User: A tryptophan sits on a helix of the target, a Fic family protein from Armatimonadota, with hydrophobic residues and a proline-bearing loop nearby. An 81-residue minibinder is modelled against this site.

Target: MCGPRYLTVQDMIWLNLQVTRTPLSFDALALEAATHAQYSYGSNNDILKQAGQLLFAFDRKHPFQRGNEATGFVATVTFLAVNGMFLEIEDEGGVSWYRKAVASASSAEESIRNATHEFESKHEGEIVQVARGVMNRYAETTRALVESSNALTA

Starting binder: NEKFIFNAENEEERKIAIKLVEELKKKNATKEEVEKEIKKVEYDPGYSSSTKLYLIHVLFVILLLLEQGYTWDEIYDEIFQ

Folding the sequences together gives this model.
Amino acid sequence: MCGPRYLTVQDMIWLNLQVTRTPLSFDALALEAATHAQYSYGSNNDILKQAGQLLFAFDRKHPFQRGNEATGFVATVTFLAVNGMFLEIEDEGGVSWYRKAVASASSAEESIRNATHEFESKHEGEIVQVARGVMNRYAETTRALVESSNALTA
Amino acid sequence: NEKFIFNAENEEERKIAIKLVEELKKKNATKEEVEKEIKKVEYDPGYSSSTKLYLIHVLFVILLLLEQGYTWDEIYDEIFQ
């Protein structure tokens, strides 16, 4: 397998629909930019660094009207999983972990490195199927991040 | 209450989506048929990237509404009204 598996802009739209249960508008340029934060510039891929960039980008660029935090969180954990990495945090602590992680770009990478370990085998499934598993595992974190996001619509 | 909002780049994209949804509505398309339509749009070389993204977004919304038990009349109204 050559290089990382990446989520697409279409995947992000699908994720936002799943976490918010509402078809929300999005800024296409911002969404493309946030999604492309997964990519490494230069020669070498650092999956943990790329995941931190993705998480932070969704938190800051706010491509969707609502649910950017939850969408970015699920997308990031899915990206880690399909690239052989496992984020070891419990659902109960997920919101507080998320808020610490997105304090800055560097804290996002650091928080992911501290909580993530490598698996011997990668998830072979479709992105959507892996993401459903992530949403099930982090159901309370996802719900809480969406609810806090609702305070910003107006 | 927030209405469904779609980022069509132009009126042409909106007209394409309306025609597609009307065709799906006429045949009372199932969830599986809508999923098949997503694949057709994804691989259609005649659509620009912008048009594909817009159509796929509309089709994902249709899938969500079908899962929630909406009728095709309700789906059409939610998307285009």
């Amino acid at each position: 397998m050559c290089g990382p598996r990446y989520l697409t802009v279409q995947d992000m739209i699908w994720l936002n629909l799943q976490v918010t249960r509402t078809p929300l508008s999005f800024d296409a340029l911002a969404l493309e930019a946030a999604t492309h934060a997964q990519y490494s510039y230069g020669s070498n891929n650092d999956i943990l660094k790329q995941a931190g960039q993705l998480l932070f980008a969704f938190d800051r660029k706010h491509p969707f009207q609502r649910g950017n935090e939850a969408t970015g969180f699920v997308a990031t954990v899915t990206f880690l999983a399909v690239n052989g990495m496992f984020l070891e945090i419990e659902d109960e602590g997920g919101v507080s972990w998320y808020r610490k992680a997105v304090a800055s770009a560097s804290s996002a990478e650091e928080s992911i490195r501290n909580a993530t370990h490598e698996f011997e085998s990668k998830h072979e499934g479709e992105i959507v199927q892996v993401a459903r598993g992530v949403m099930n595992r982090y159901a309370e974190t996802t719900r809480a991040l969406v609810e806090s996001s609702n305070a910003l619509t107006a | 209450n927030e209405k469904f909002i779609f980022n069509a780049e132009n009126e042409e994209e909106r007209k394409i989506a309306i025609k597609l949804v009307e065709e799906l509505k006429k045949k009372n398309a199932t969830k599986e048929e809508v999923e098949k339509e997503i694949k057709k749009v994804e691989y259609d070389p005649g659509y620009s990237s912008s048009t594909k993204l817009y159509l796929i977004h509309v089709l994902f919304v249709i899938l969500l509404l079908l899962e929630q038990g909406y009728t095709w009349d309700e789906i059409y109204d939610e998307i285009f009204q």

How do they meet?

Model: The binder's third helix lies against the target's Val9, Gln10, Ile13, Trp14 and Leu17, while its N-terminal loop follows the target's loop from Pro23 to Phe26. Every structure and outcome here is computed, not measured in an assay.

User: The starting binder is the current lead. Would a variant with phenylalanine in place of Glu2, tyrosine in place of Glu42 and aspartate in place of Leu64 beat it?

Model: Probably not; it is predicted to fall short, with no reliable pose. In the lead, Glu2 forms a salt bridge with the target's Arg66, Glu42 grazes its Gln10 and Leu64 rests against its Arg21. Losing the bridge or the nonpolar contact could each matter.

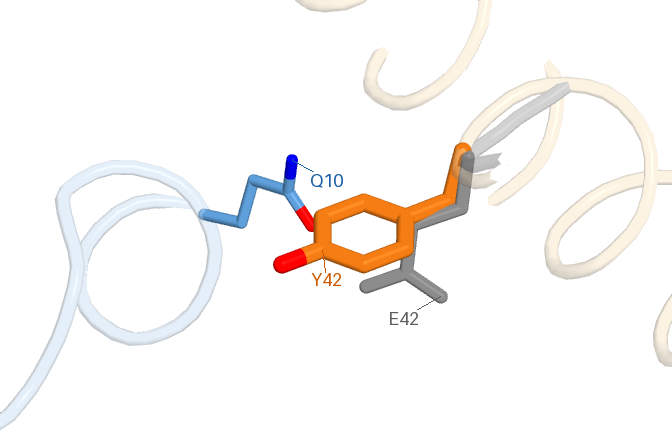
Tyrosine in place of Glu42, overlaid on the earlier pose near the target's Gln10, with the old side chain gray, the new orange and the target blue. Here and below, any dashes link polar atoms that lie close in one sampled model; the description keeps to bonds found in a majority of the models.

User: What happens to binding with glutamine in place of Glu67?

Model: Predicted binding goes down, and the pose becomes uncertain. Glu67 has no steady partner on the target, so contacts don't explain this, though its charge may matter.

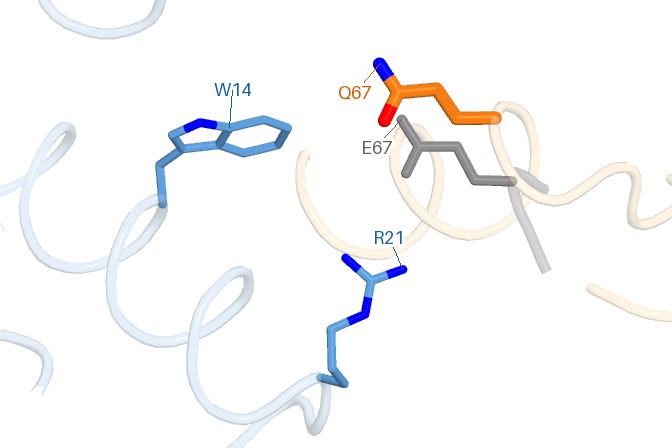
Glutamine in place of Glu67, with the target's Trp14 and Arg21.

User: Claim: valine in place of Leu64 makes a better binder. Agree or disagree?

Model: Disagree; it is predicted to bind worse, without a dependable placement. Valine may be too short to reach the target's Arg21 as leucine does.

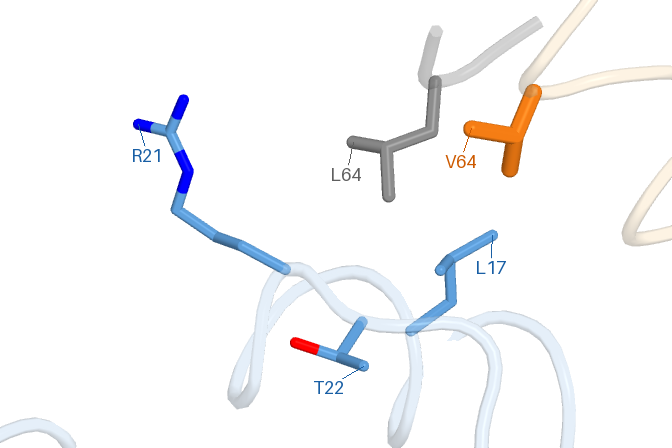
Valine in place of Leu64, with the target's Leu17, Arg21 and Thr22.

User: Would threonine in place of Val61 beat the current lead?

Model: Most likely, yes, by a large predicted margin, so it is carried forward. Val61 touches the target's Leu17 and Pro23; threonine, similarly shaped but bearing a hydroxyl, keeps only Pro23. The binder's Phe6 also reaches Pro23, while its Leu53 leaves the target's Phe26. The loop may be seated better, but the contacts hardly explain so large a gain.

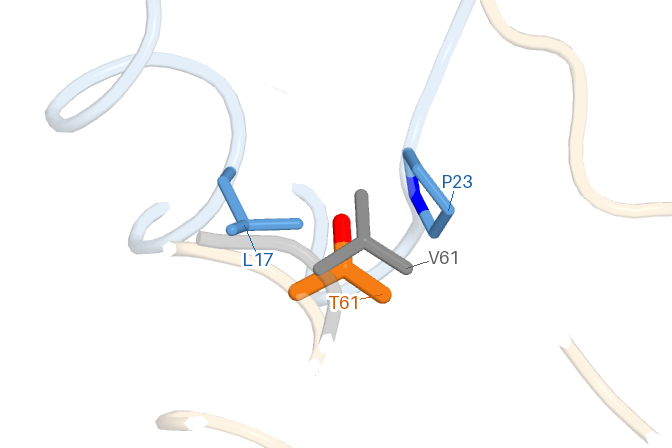
Threonine in place of Val61, with the target's Leu17 and Pro23.

User: What happens with proline in place of Glu2 and leucine in place of Phe60?

Model: Predicted binding drops sharply. Proline gives up the salt bridge to the target's Arg66. Leucine still meets the target's Trp14 and adds Ile13, but offers no aromatic face. The binder's Phe4 and Asn7 also lose packing against the target's loop.

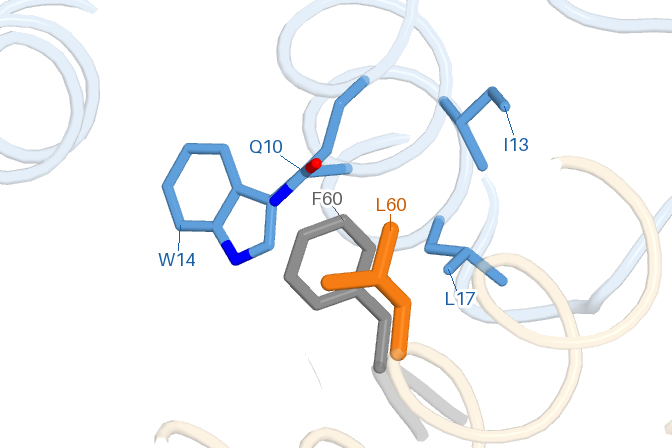
Leucine in place of Phe60, with the target's Gln10, Ile13, Trp14 and Leu17.

User: Claim: methionine in place of Phe6 improves binding. Agree?

Model: Disagree; the prediction is worse. Both side chains touch the target's Pro23, but the binder's Asn7 loses its packing and hydrogen bond with the target's Phe26, even as Leu53 returns there. A rigid ring may steady the binder's loop better.

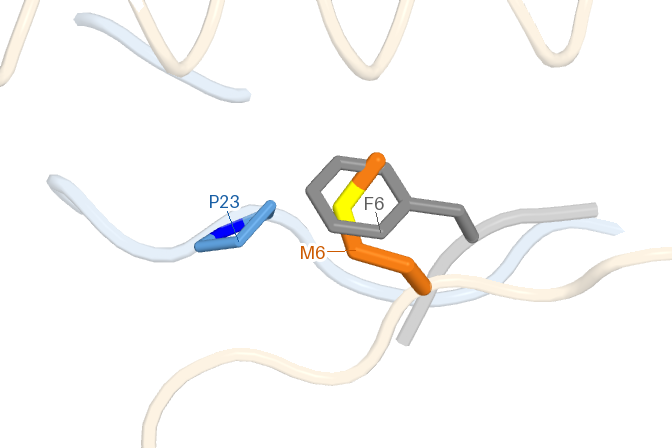
Methionine in place of Phe6, beside the target's Pro23.

User: Would tryptophan in place of Phe6, valine in place of Ile56 and asparagine in place of Phe60 outdo the lead?

Model: Probably not; it is predicted to fall far short, and no trustworthy pose emerges. The original residues cover the target's Pro23, Gln10 and Trp14, respectively. Small, polar asparagine seems a poor partner for tryptophan, but its effect isn't isolated.

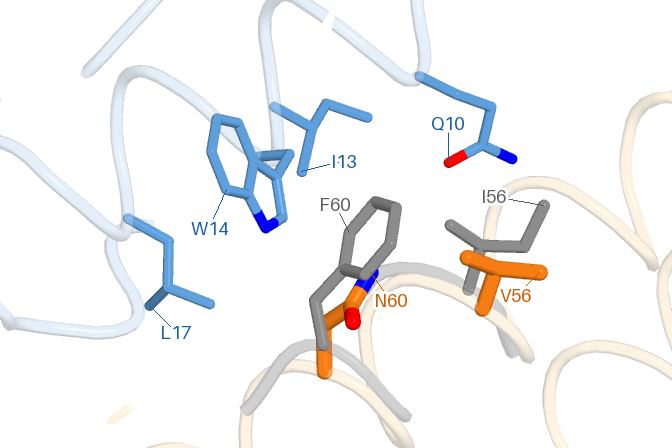
Asparagine in place of Phe60 and valine in place of Ile56, with the target's Gln10, Ile13, Trp14 and Leu17.

User: What do leucine in place of Phe6 and glutamate in place of Phe60 do to binding?

Model: It likely falls steeply, with no convincing modelled fit. The rings that meet the target's Pro23 and Trp14 are gone, and burying a charge beside Trp14 would plausibly be costly.

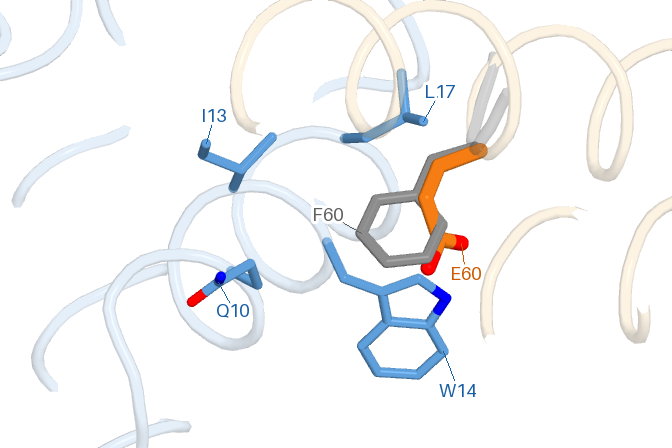
Glutamate in place of Phe60, overlaid on the earlier pose with the target's Gln10, Ile13, Trp14 and Leu17.

User: Claim: methionine in place of Leu64 binds better. Agree?

Model: Agree, it is predicted to, and it becomes the current lead. Like leucine in the preceding lead, it touches the target's Leu17 and Arg21. The binder's Ile5 gains the target's Leu24, and Leu53 regains Phe26. A long, flexible nonpolar chain may let the surfaces settle together.

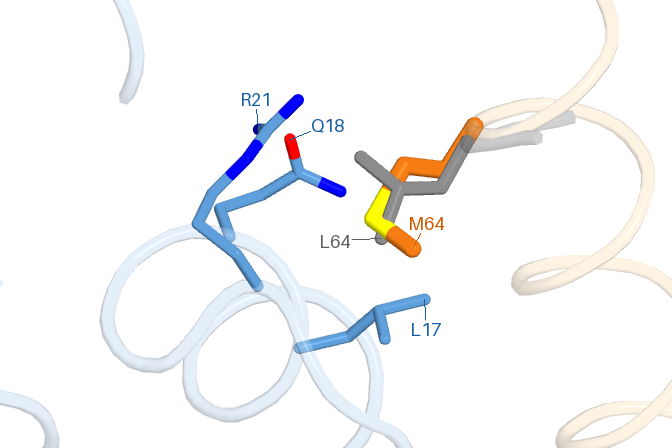
Methionine in place of Leu64, with the target's Leu17, Gln18 and Arg21.

User: Would threonine in place of Tyr54 beat that?

Model: Probably not; it is expected to fall short. Neither residue steadily touches the target, yet the binder's Ile5 and Phe6 lose the target's Leu24 and Pro23. Tyrosine may brace the binder's loop from within.

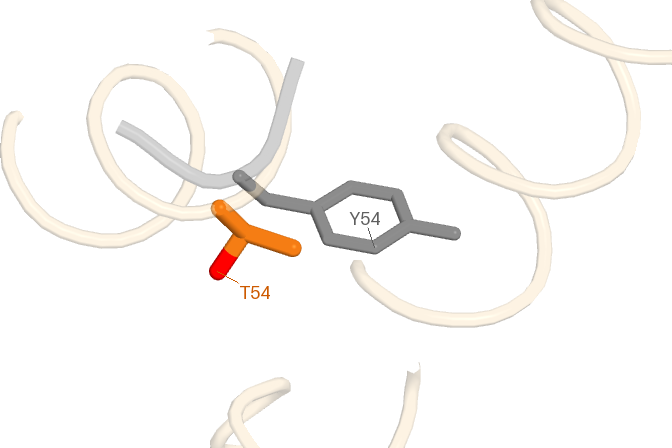
Threonine in place of Tyr54, with no target residue close enough to draw.

User: What happens with arginine in place of Glu2, serine in place of Glu42 and histidine in place of Phe60?

Model: Predicted binding goes far down. Arginine loses glutamate's contacts with the target's Thr22 and Arg66, and might repel the latter. Serine trades packing for a hydrogen bond to the target's Gln10, while histidine offers Trp14 a smaller, more polar ring. The binder's Ile5 also leaves the target's Leu24.

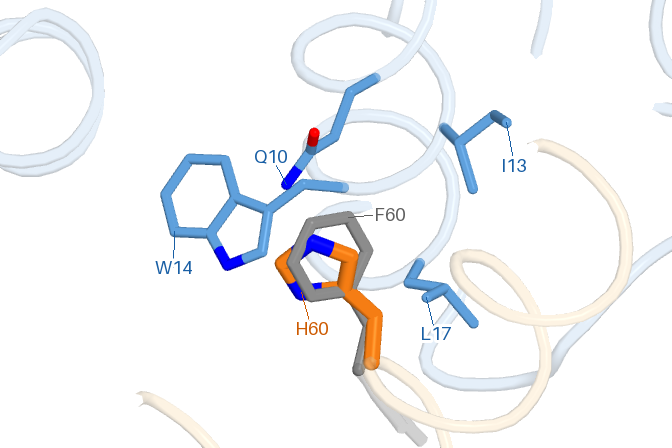
Histidine in place of Phe60, with the target's Gln10, Ile13, Trp14 and Leu17.

User: Claim: isoleucine in place of Phe4, tryptophan in place of His57 and valine in place of Phe60 improve on the lead. Agree?

Model: Disagree; predicted binding is much worse, and the placement is unresolved. Phe4 normally meets the target's Thr22 and Pro23, and His57 nestles among its Ile13, Pro23 and Phe26. Tryptophan may crowd that space, while valine may leave the target's Trp14 uncovered.

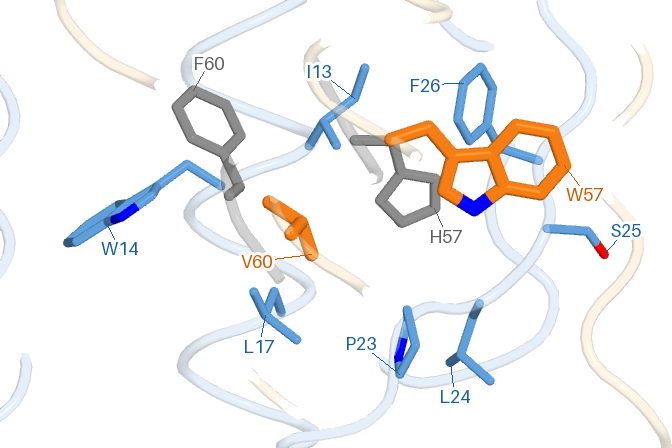
Tryptophan in place of His57 and valine in place of Phe60, with target residues including Ile13, Trp14, Pro23 and Phe26.

User: Would glutamine in place of Glu2, threonine in place of Phe4 and leucine in place of Ser49 win this round?

Model: Most likely, yes; predicted binding improves, and all three are kept. Glutamine exchanges the salt bridge to the target's Arg66 for a hydrogen bond and touches Leu24. Threonine retains the target's Pro23, and leucine just brushes its Glu32. The backbones of the binder's Lys3 and Thr4 now hydrogen-bond to the target's Ser25, while Ile5 and Asn7 shed loop contacts. No single change can take the credit.

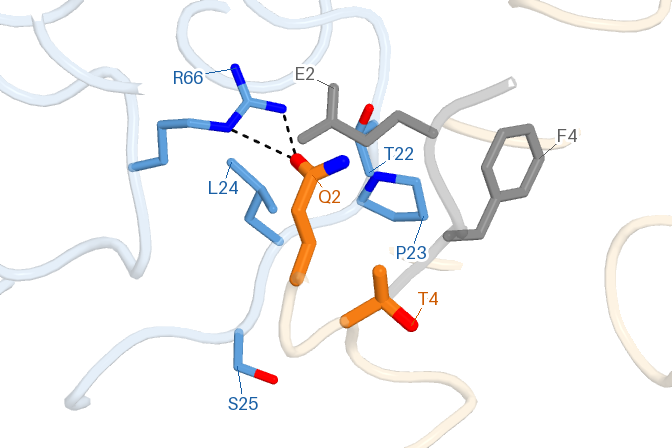
Glutamine in place of Glu2 and threonine in place of Phe4, with the old binder overlaid on the new pose, near the target's Thr22 to Ser25 and Arg66.

User: What happens with arginine in place of Ile5, aspartate in place of Glu42 and tyrosine in place of Lys52?

Model: Binding is predicted to drop greatly. Ile5 packs against the target's Pro23 and shares a backbone hydrogen bond with it; arginine only skims that loop. Shorter aspartate hardly reaches the target's Gln10, though tyrosine hydrogen-bonds there. The binder's Gln2 and Lys3 lose their hydrogen bonds, suggesting a loosened loop.

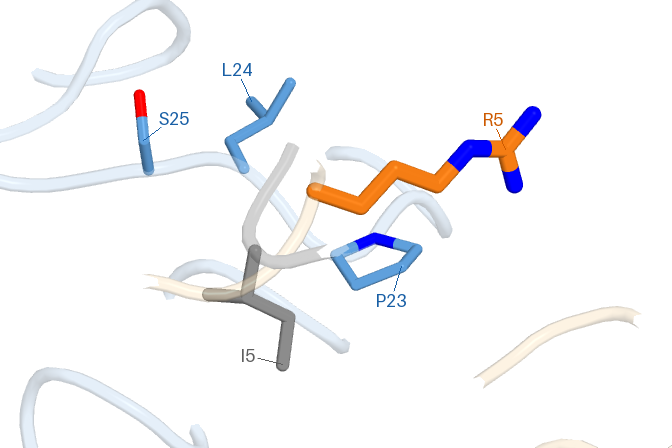
Arginine in place of Ile5, with the target's Pro23, Leu24 and Ser25.

User: Claim: leucine in place of Glu42 with proline in place of Lys52 binds better. Agree?

Model: Disagree; it is modelled as far worse. Leucine adds the target's Trp14 to the Gln10 contact, but proline loses lysine's faint touch on Gln10 and may distort the third helix. The pose shifts, and the binder's Gln2 and Lys3 lose their hydrogen bonds.

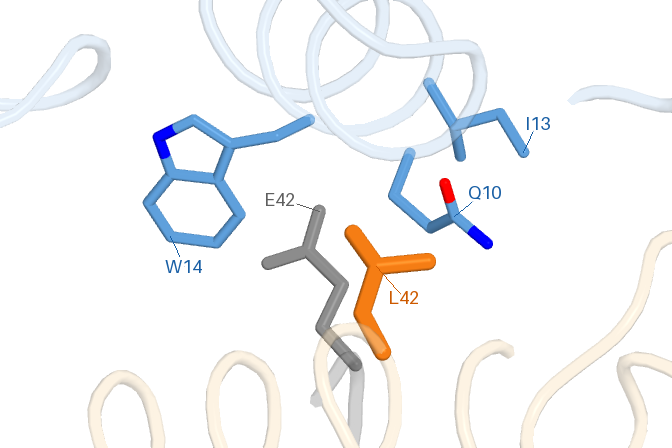
Leucine in place of Glu42, with the old binder overlaid on the new pose, near the target's Gln10, Ile13 and Trp14.

User: Would glutamine in place of His57 and aspartate in place of Gln68 beat the current lead?

Model: Most likely, yes; the prediction improves, so both carry forward. Glutamine keeps histidine's packing and adds a hydrogen bond to the backbone of the target's Leu24. Aspartate turns a glancing contact with the target's Arg21 into a salt bridge. The binder's Asn7 and Glu42 gain hydrogen bonds too. Gln2 and Lys3 again lose theirs, so those seem dispensable.

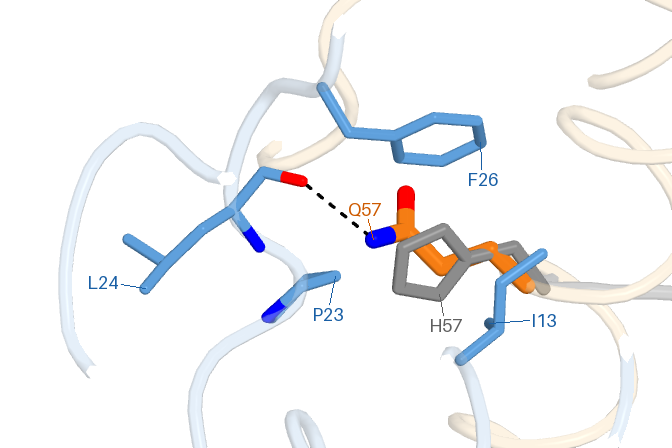
Glutamine in place of His57, with the target's Ile13, Pro23, Leu24 and Phe26.

User: What happens with phenylalanine in place of Leu49, methionine in place of Phe60 and alanine in place of Asp68?

Model: Predicted binding goes down. Phenylalanine sits more firmly on the target's Ala28 and Glu32, and methionine preserves contact with its Gln10, Ile13 and Trp14. But alanine forfeits the salt bridge to the target's Arg21; that or the missing ring at 60 could be responsible.

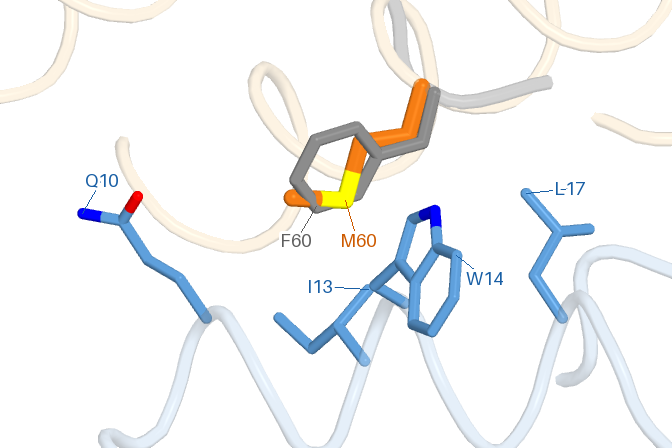
Methionine in place of Phe60, with the target's Gln10, Ile13, Trp14 and Leu17.

User: Which design is best overall?

Model: The one carrying Gln2, Thr4, Leu49, Gln57, Thr61, Met64 and Asp68. It is predicted to bind far better than the start, with a confidently modelled interface.

Final binder: NQKTIFNAENEEERKIAIKLVEELKKKNATKEEVEKEIKKVEYDPGYSLSTKLYLIQVLFTILMLLEDGYTWDEIYDEIFQ

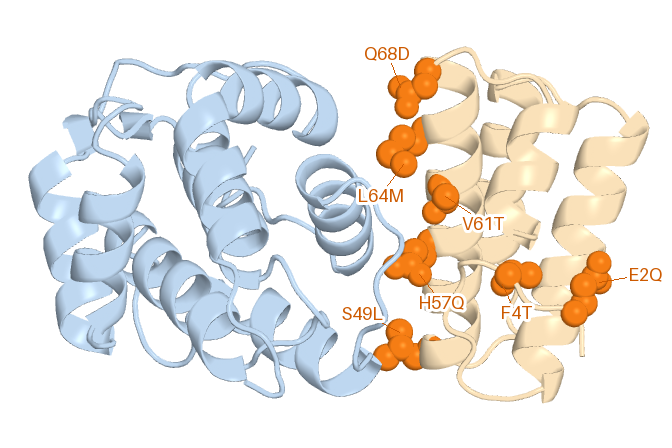
The final complex, target pale blue and binder pale orange, with side chains that differ from the start as orange spheres.

User: What does this target want from a binder?

Model: The predictions favor a nonpolar core: the binder's Leu53 on the target's Val9, Ile13 and Phe26, Ile56 on Gln10, Phe60 on Trp14, and flexible Met64 on Leu17 and Arg21. The binder's Ile5, aromatic Phe6 and small Thr61 gather around the target's Pro23.

Polar partners complete the interface. The binder's Asn7 and Gln57 hydrogen-bond to the target's loop backbone, and Glu42 to its Gln10. Acidic Glu67 and Asp68 pair with the target's Arg132 and Arg21, respectively.

The predictions discourage shortening position 64, neutralizing Glu67, trading the rings at 6 or 54 for smaller side chains, and probably putting proline in the third helix. Every variant lacking Phe60 also fares worse, though always alongside other changes.